# Nanobody swaps against the KefB RCK domain

The target is the RCK N-terminal domain of the putative K(+) efflux antiporter KefB from Alkalimonas amylolytica.

Target sequence: QQHVVIAGFGRIGQGVAQFLQKEQVPYIGLDLDAARVKNARLADVPVFYADSTDPDTLIAVGLAKARLLVISHEDLSAALTTLRHARTLHPDLPVIVRTRDESHVAELRQAGATEVIP

Starting nanobody, numbered sequentially along the chain: EVQLVESGGGLVQPGGSLRLSCAASGFTFSKYFMSWVRQAPGKGLEWIGRIYVLGDTDYNPSLQSLVTISRDNSKNTLYLQMNSLRAEDTATYYCARDKDIVIGDFDYWGQGTTVTVSS

Predicted structure:
């Protein structure tokens, strides 16, 4: 429903969410860190404990009707798996991948990322 | 009106510890990144560190072993714990609200609390 899905809600994901909040753009966050999800619940931040590499998770958060997917996983394998599932579910969805490391930019673009931002 | 009020400064002996507080009001504290910044007499601003909405922290590498930033969202309060204080830690300490993920881009500041480290 024209929301943004943020896969990985560490420092980078939290930065994206802060920007979206200021722009009044709806979003859903996904993270496997139980402490972050607990803190999100306490702060009324919409982050769910879920594995974005599971395609059923992406279906459940409504990726098919999202306006943007942001992948901020530190693990390249998780980022690629999430990206592959996203392209299967929504071939034309803009997907931004935020990385700390420039070494895999070409690989992520070839896998279907719209933009890769180190 | 956004307000940030620091407290807990004072005179402390070298090797001592001090916890500074920053009381926040006028905004939804729990949804913002918060930073501590200090300024020693006659020196420029030095970023100490940041705490993210969900509790992650980043620190200036030169200060990382000396400081711990925490927050209590139920009290709208930001904290700075400082340990093993040295004379060079004498400064005015400010809390600041981060505008975004860019370090040094703060939209609101407190008036500061002064810490003096002296024998």
């Amino acid at each position: 429903q024209q929301h943004v899905v943020i896969a990985g809600f560490g420092r980078i994901g939290q930065g994206v969410a802060q920007f979206l909040q200021k722009e009044q753009v709806p979003y859903i966050g996904l993270d496997l860190d139980a402490a972050r999800v607990k803190n999100a619940r306490l702060a009324d931040v919409p982050v769910f404990y879920a594995d974005s590499t599971d395609p059923d998770t992406l279906i459940a958060v409504g990726l098919a009707k999202a306006r943007l997917l942001v992948i901020s996983h530190e693990d390249l394998s998780a980022a690629l798996t999430t990206l592959r599932h996203a392209r299967t579910l929504h071939p034309d969805l803009p997907v931004i991948v935020r990385t700390r490391d420039e070494s895999h930019v070409a690989e992520l673009r070839q896998a279907g990322a719209t933009e890769v931002i180190p | 009106e956004v307000q940030l009020v620091e407290s807990g400064g004072g005179l402390v002996q070298p090797g001592g510890s001090l916890r500074l507080s920053c009381a926040a009001s006028g905004f939804t504290f729990s949804k913002y990144f918060m930073s501590w910044v200090r300024q020693a007499p006659g020196k420029g601003l030095e970023w100490i560190g940041r705490i993210y909405v969900l509790g992650d922290t980043d620190y200036n590498p030169s200060l990382q072993s000396l400081v711990t930033i925490s927050r209590d969202n139920s009290k709208n309060t930001l904290y700075l714990q400082m340990n093993s204080l040295r004379a060079e830690d004498t400064a005015t300490y400010y809390c600041a609200r981060d505008k975004d993920i860019v370090i040094g881009d703060f939209d609101y500041w407190g008036q500061g609390t002064t810490v003096t480290v002296s024998s």

All structures and outcomes here are computed predictions, not experimental measurements.

## CDR3 and the target's first helix

The first design swaps V102→F in the binder's CDR3, and predicted binding is essentially unchanged. The valine has no consistent contact with the target, and the phenylalanine version cannot be placed reliably. The starting nanobody remains the parent, the design on which further swaps are made.

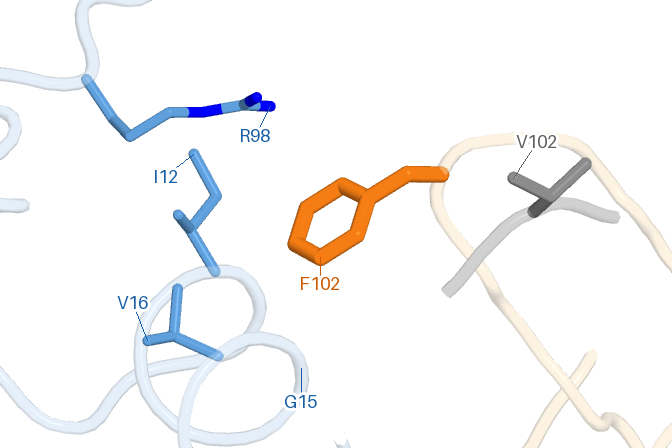
V102→F with target I12, G15, V16 and R98, showing the old side chain in gray, the new one in orange and target residues in blue. In every panel, a dashed line is a polar contact in that particular model; the text counts only contacts that most of the models share.

With D100→N, predicted binding is weaker. This CDR3 aspartate only grazes target Q18 and K22. Losing a negative charge near that lysine could matter, but the new pose is too uncertain to support the idea.

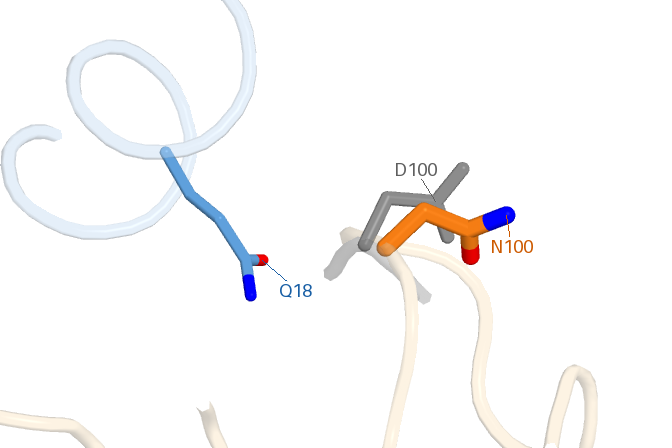
D100→N beside target Q18.

Next door, K99→A reduces predicted binding. The binder's lysine has a backbone hydrogen bond with target K22, which alanine could in principle keep. With no dependable pose for the variant, the contacts leave this loss unexplained.

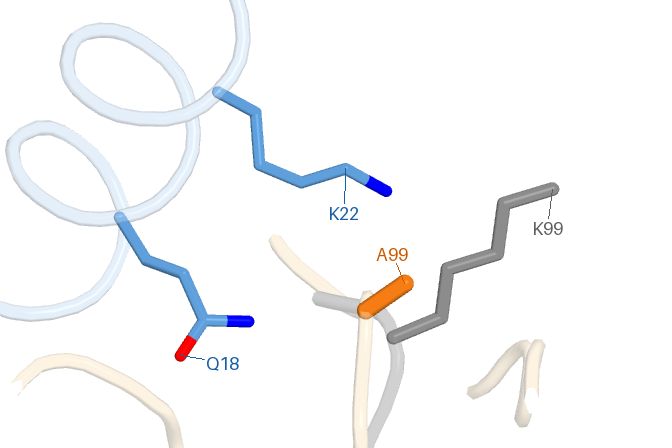
K99→A with target Q18 and K22.

## The CDR1 and CDR2 surface

Combining F33→H in CDR1 with Y52→L, L54→N and T57→W in CDR2 makes the modelled interface deteriorate. In the parent, the two rings cover target R11, Q14, G15 and Q18, while the leucine nestles among target F9, Q14, R36, N39 and A40. The threonine has a backbone hydrogen bond with target R11. Lost packing is a plausible cause, but the variant's placement is uncertain and no single swap can be blamed.

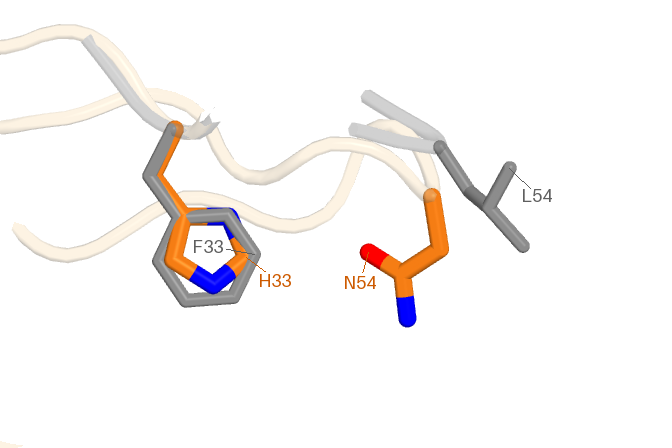
L54→N and F33→H, with the old binder overlaid on the new pose and no target residue near enough to draw.

Another design combines Y32→N, F33→H, L54→A and D56→W, and predicted binding is weaker. Binder Y32 only brushes target Q18 and K22, but binder D56 lies against target R11, hydrogen-bonds to Q14 and forms a salt bridge with R36. Removing that carboxylate along with two hydrophobic side chains probably costs too much, though no reliable pose emerges.

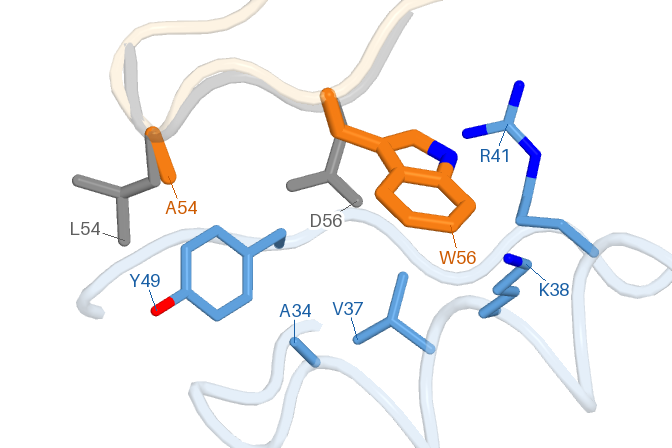
D56→W and L54→A, with the old binder overlaid on the new pose, near target A34, V37, K38, R41 and Y49.

On its own, F33→S reduces predicted binding. The ring rests on target Q14, G15 and Q18, where glycine leaves room for a broad side chain to approach the helix. Serine is presumably too small to cover that patch, although its pose is unresolved.

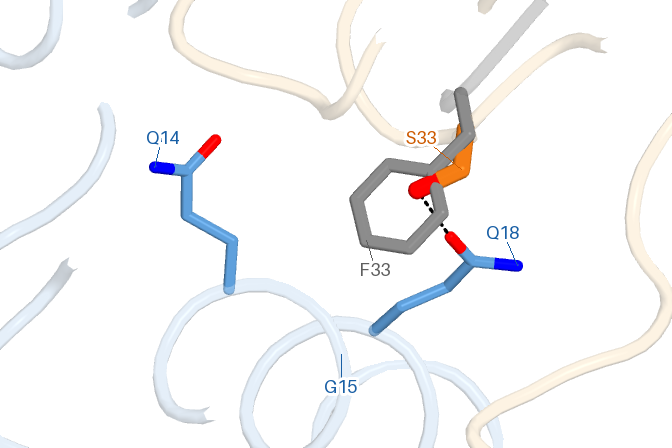
F33→S with target Q14, G15 and Q18.

The charge reversal D56→K weakens predicted binding. The aspartate touches two target arginines, R11 and R36, so a lysine here would lose the salt bridge and probably face repulsion. Where this variant sits on the target is uncertain.

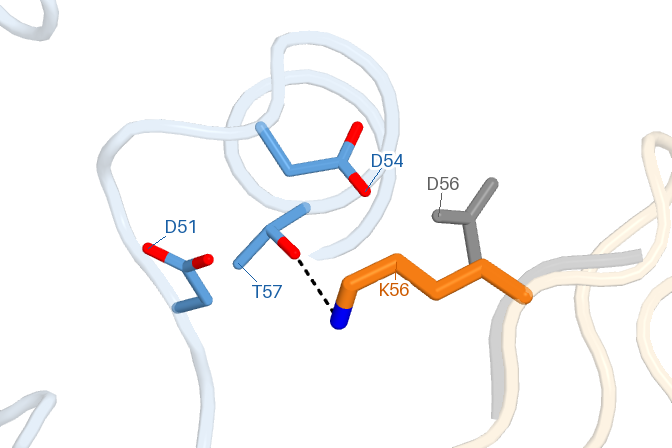
D56→K, with the old binder overlaid on the new pose, near target D51, D54 and T57.

With V53→Y in CDR2, the modelled interface deteriorates. The valine contributes a backbone hydrogen bond to target Q14. A bulky ring may disturb that part of the loop, but there is no trustworthy pose to confirm it.

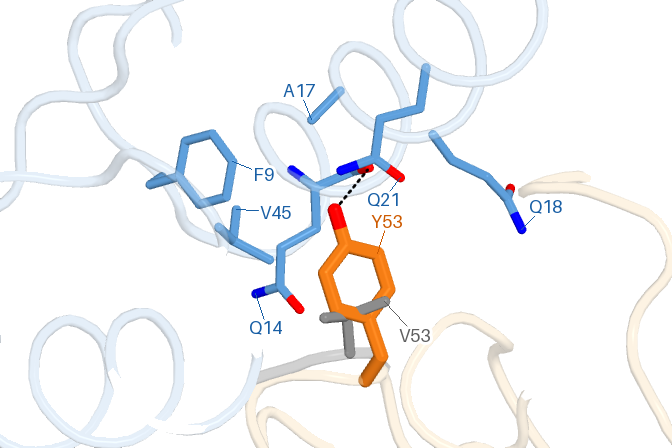
V53→Y among target F9, Q14, A17, Q18, Q21 and V45.

Further along CDR2, D58→Y makes predicted binding stronger. The aspartate both lies against target R11 and forms a salt bridge with it. Tyrosine keeps only the packing, and binder K31 also loses its contact with target Q21. An aromatic ring can be a good partner for arginine's flat guanidinium group, which may offset the lost charge pair. This design becomes the parent.

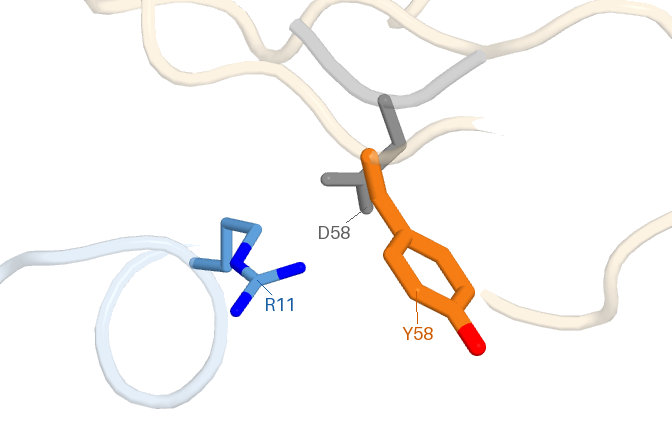
D58→Y beside target R11.

## CDR1 and CDR3 on the flanks

Together, S30→V, Y32→S, I101→V and V102→F improve predicted binding. In CDR1, V30 sits against target A43, which serine only grazed, and S32 lightly touches target Q18 where tyrosine had no stable contact. In CDR3, V101 keeps the contact with target G15, while position 102 still lacks a steady partner. The closer fit at target A43 may help, but no design isolates it. All four swaps are carried forward.

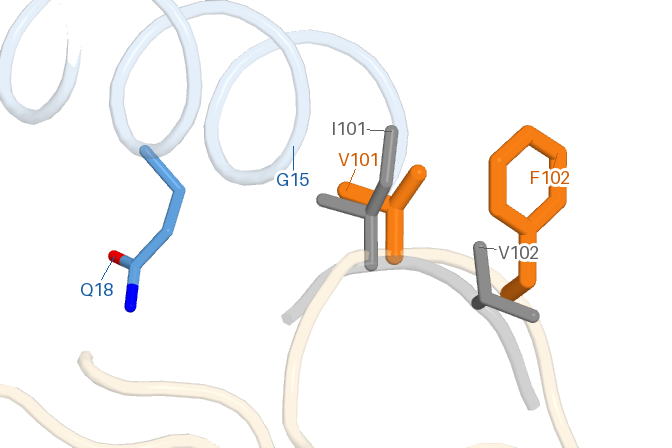
I101→V and V102→F with target G15 and Q18.

With I103→R in CDR3, predicted binding is much stronger. Neither side chain makes a consistent target contact, so the effect appears indirect. Binder D98 and K99 gain backbone hydrogen bonds to target Q18, and binder V53 settles against target Q14, while binder F33 and V101 lose contact with target G15. Arginine may favor a CDR3 conformation that meets the helix better. This design is the new parent.

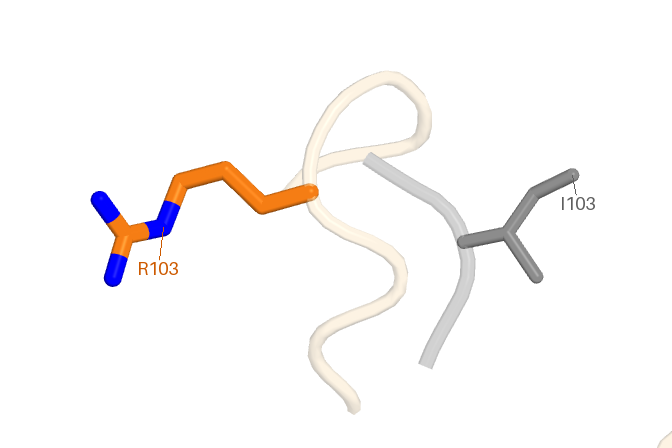
I103→R, with the old binder overlaid on the new pose and no target residue near enough to draw.

Back in CDR1, K31→H reduces predicted binding. Lysine only skims target A43 and D44, whereas histidine hydrogen-bonds to the A43 backbone. Binder L54 also reaches target V45, and binder F102 reaches target I12 and R98. Against those gains, binder D56 stops packing against target R11. That loss, or the removal of a positive charge near target D44, may outweigh the new contacts.

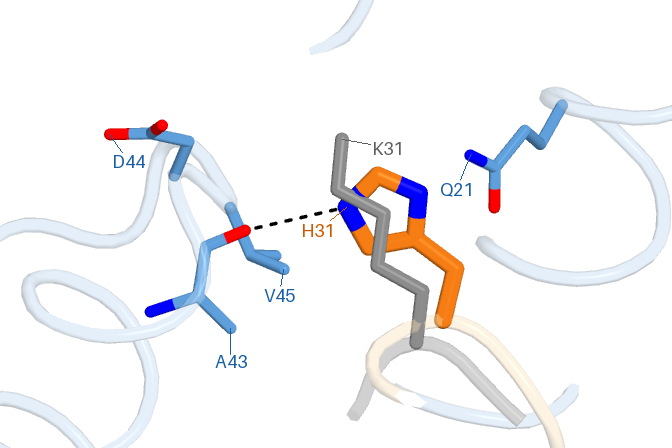
K31→H with target Q21, A43, D44 and V45.

## CDR2 and CDR3 along the helix from target R11 to K22

The modelled interface deteriorates sharply with V53→P. Valine provides both packing and a backbone hydrogen bond at target Q14, while proline hardly reaches it. Proline has no backbone NH and restricts loop geometry, either of which could explain this. The backbone bonds from binder D98 and K99 to target Q18 also disappear, as does the packing of binder D56 against target R11.

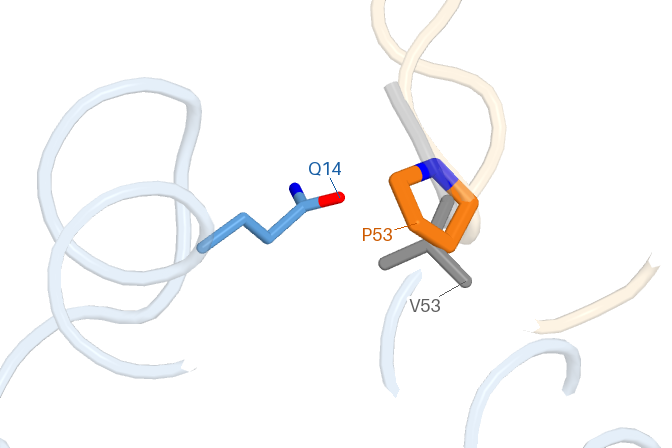
V53→P beside target Q14.

Y58→E leaves predicted binding about the same, so the parent keeps tyrosine. Glutamate makes only glancing contact with target R11, while binder F102 gains contacts with target I12 and R98. A ring at 58 is apparently not essential: charge attraction or the CDR3 gains may compensate.

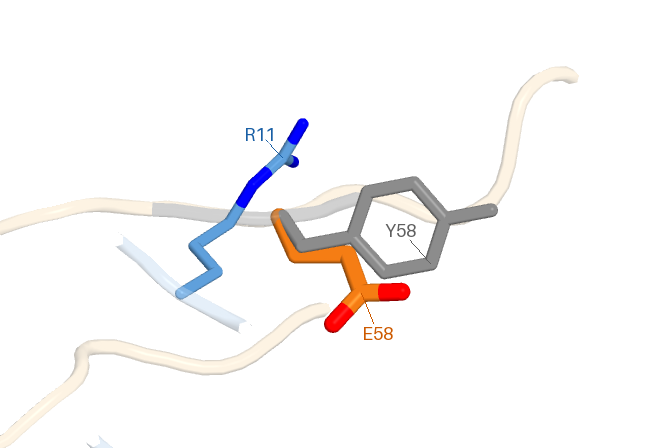
Y58→E beside target R11.

After Y52→Q, predicted binding is much weaker. Tyrosine spans target R11 and Q14, whereas glutamine offers just a hydrogen bond to Q14. Binder V53 loses its hold on target Q14, binder D56 no longer lies against target R11, and binder R50 ends up near that same positively charged arginine. The ring seems to organize its CDR2 neighbors as well as covering the target.

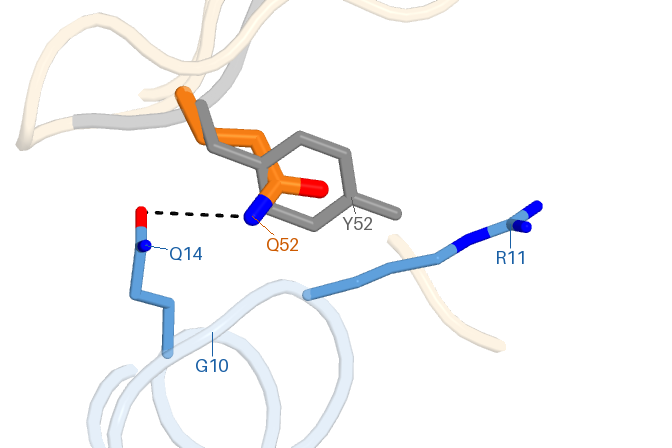
Y52→Q with target G10, R11 and Q14.

In CDR3, D100→S leaves predicted binding effectively unchanged and is not kept. Both residues brush target Q18 and K22. Binder V101 gains packing at target Q18, while binder D98 loses its bond there and binder V53 loses packing at target Q14. Charge at 100 thus looks dispensable in this parent, which cautions against blaming charge alone for the earlier asparagine result.

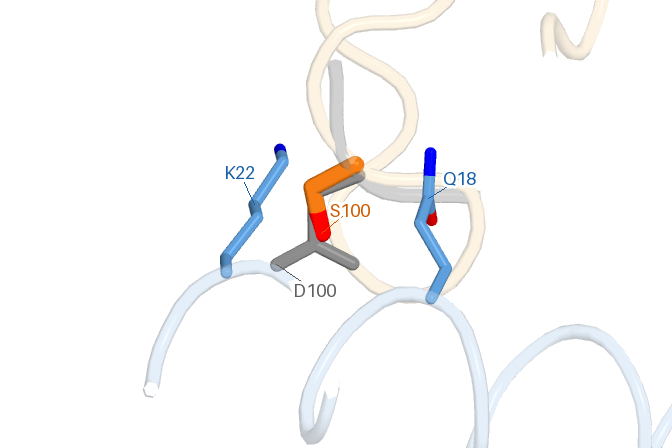
D100→S with target Q18 and K22.

Predicted binding is reduced by F102→I. In the current parent, phenylalanine lies across target G15 and V16, but isoleucine reaches only G15. Binder V101 picks up packing at target G15 and Q18, and binder V53 loses it at target Q14. Branching close to the backbone may keep isoleucine from covering the whole patch.

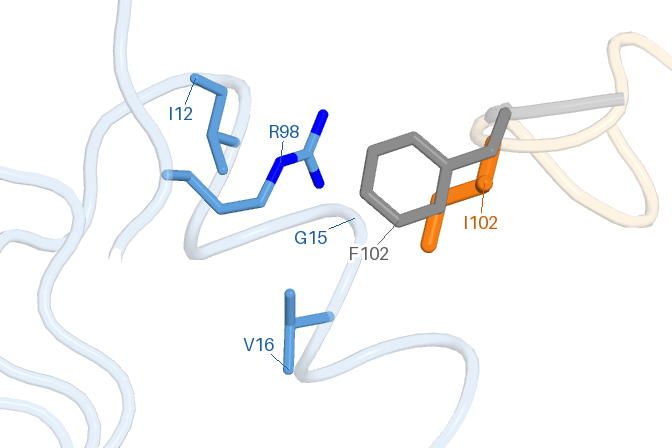
F102→I with target I12, G15, V16 and R98.

The reversion Y58→D weakens predicted binding. The salt bridge with target R11 returns, but the packing there is lost, along with that of binder V53 against target Q14. Since glutamate is tolerated, aspartate's shorter reach is a likelier problem than its charge.

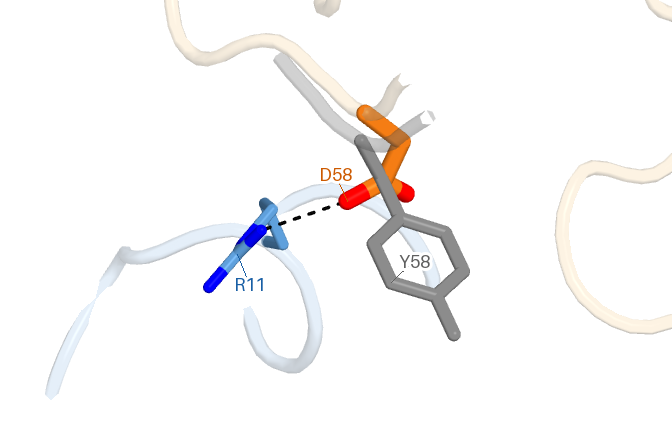
Y58→D beside target R11.

With F102→L, predicted binding holds about level, and the parent stays. Leucine covers both target G15 and V16, although binder V53 loses packing at target Q14 and binder T57 loses its backbone bond with target R11. Set beside isoleucine, this suggests that shape matters more here than aromaticity.

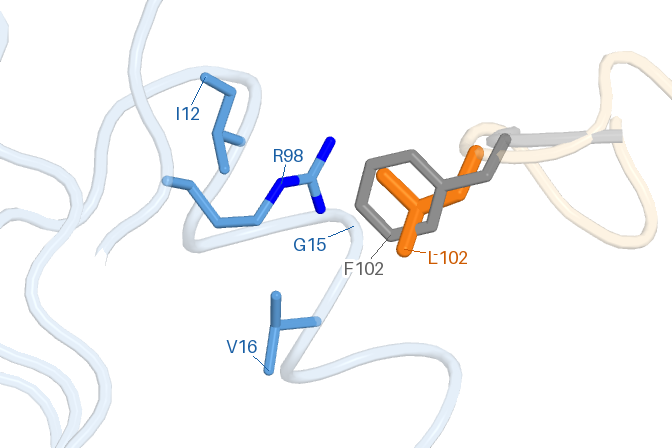
F102→L with target I12, G15, V16 and R98.

## The whole interface

The best design carries S30→V, Y32→S, D58→Y, I101→V, V102→F and I103→R. Its interface is modelled with confidence, and its predicted binding is much stronger than the starting nanobody's.

Final sequence: EVQLVESGGGLVQPGGSLRLSCAASGFTFVKSFMSWVRQAPGKGLEWIGRIYVLGDTYYNPSLQSLVTISRDNSKNTLYLQMNSLRAEDTATYYCARDKDVFRGDFDYWGQGTTVTVSS

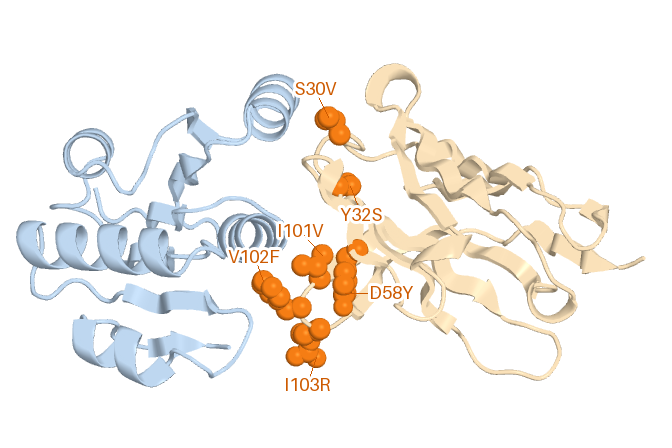
The final complex, with the target in pale blue, the binder in pale orange and side chains that differ from the start as orange spheres.

The predictions favor a binder whose CDR2 grips target R11 and Q14. That means an aromatic ring at binder 52, a compact residue such as valine at 53, and a carboxylate at 56 facing target R36. Leucine at 54 fits between the two target helices, though it is never swapped alone. At binder 58, tyrosine is preferred to aspartate, and glutamate does about as well as tyrosine.

Further along the first helix, the models favor phenylalanine at binder 33, phenylalanine or leucine at 102 over target G15 and V16, and CDR3 backbone hydrogen bonds with target Q18 and K22. Arginine at binder 103 is strongly favored over isoleucine despite having no steady contact of its own. The swaps to avoid, by these predictions, are those that replace the rings at binder 33 or 52 with smaller polar groups, put proline or tyrosine at 53, or place a positive charge at 56. Histidine at 31, alanine at 99, asparagine at 100 and isoleucine at 102 are also disfavored.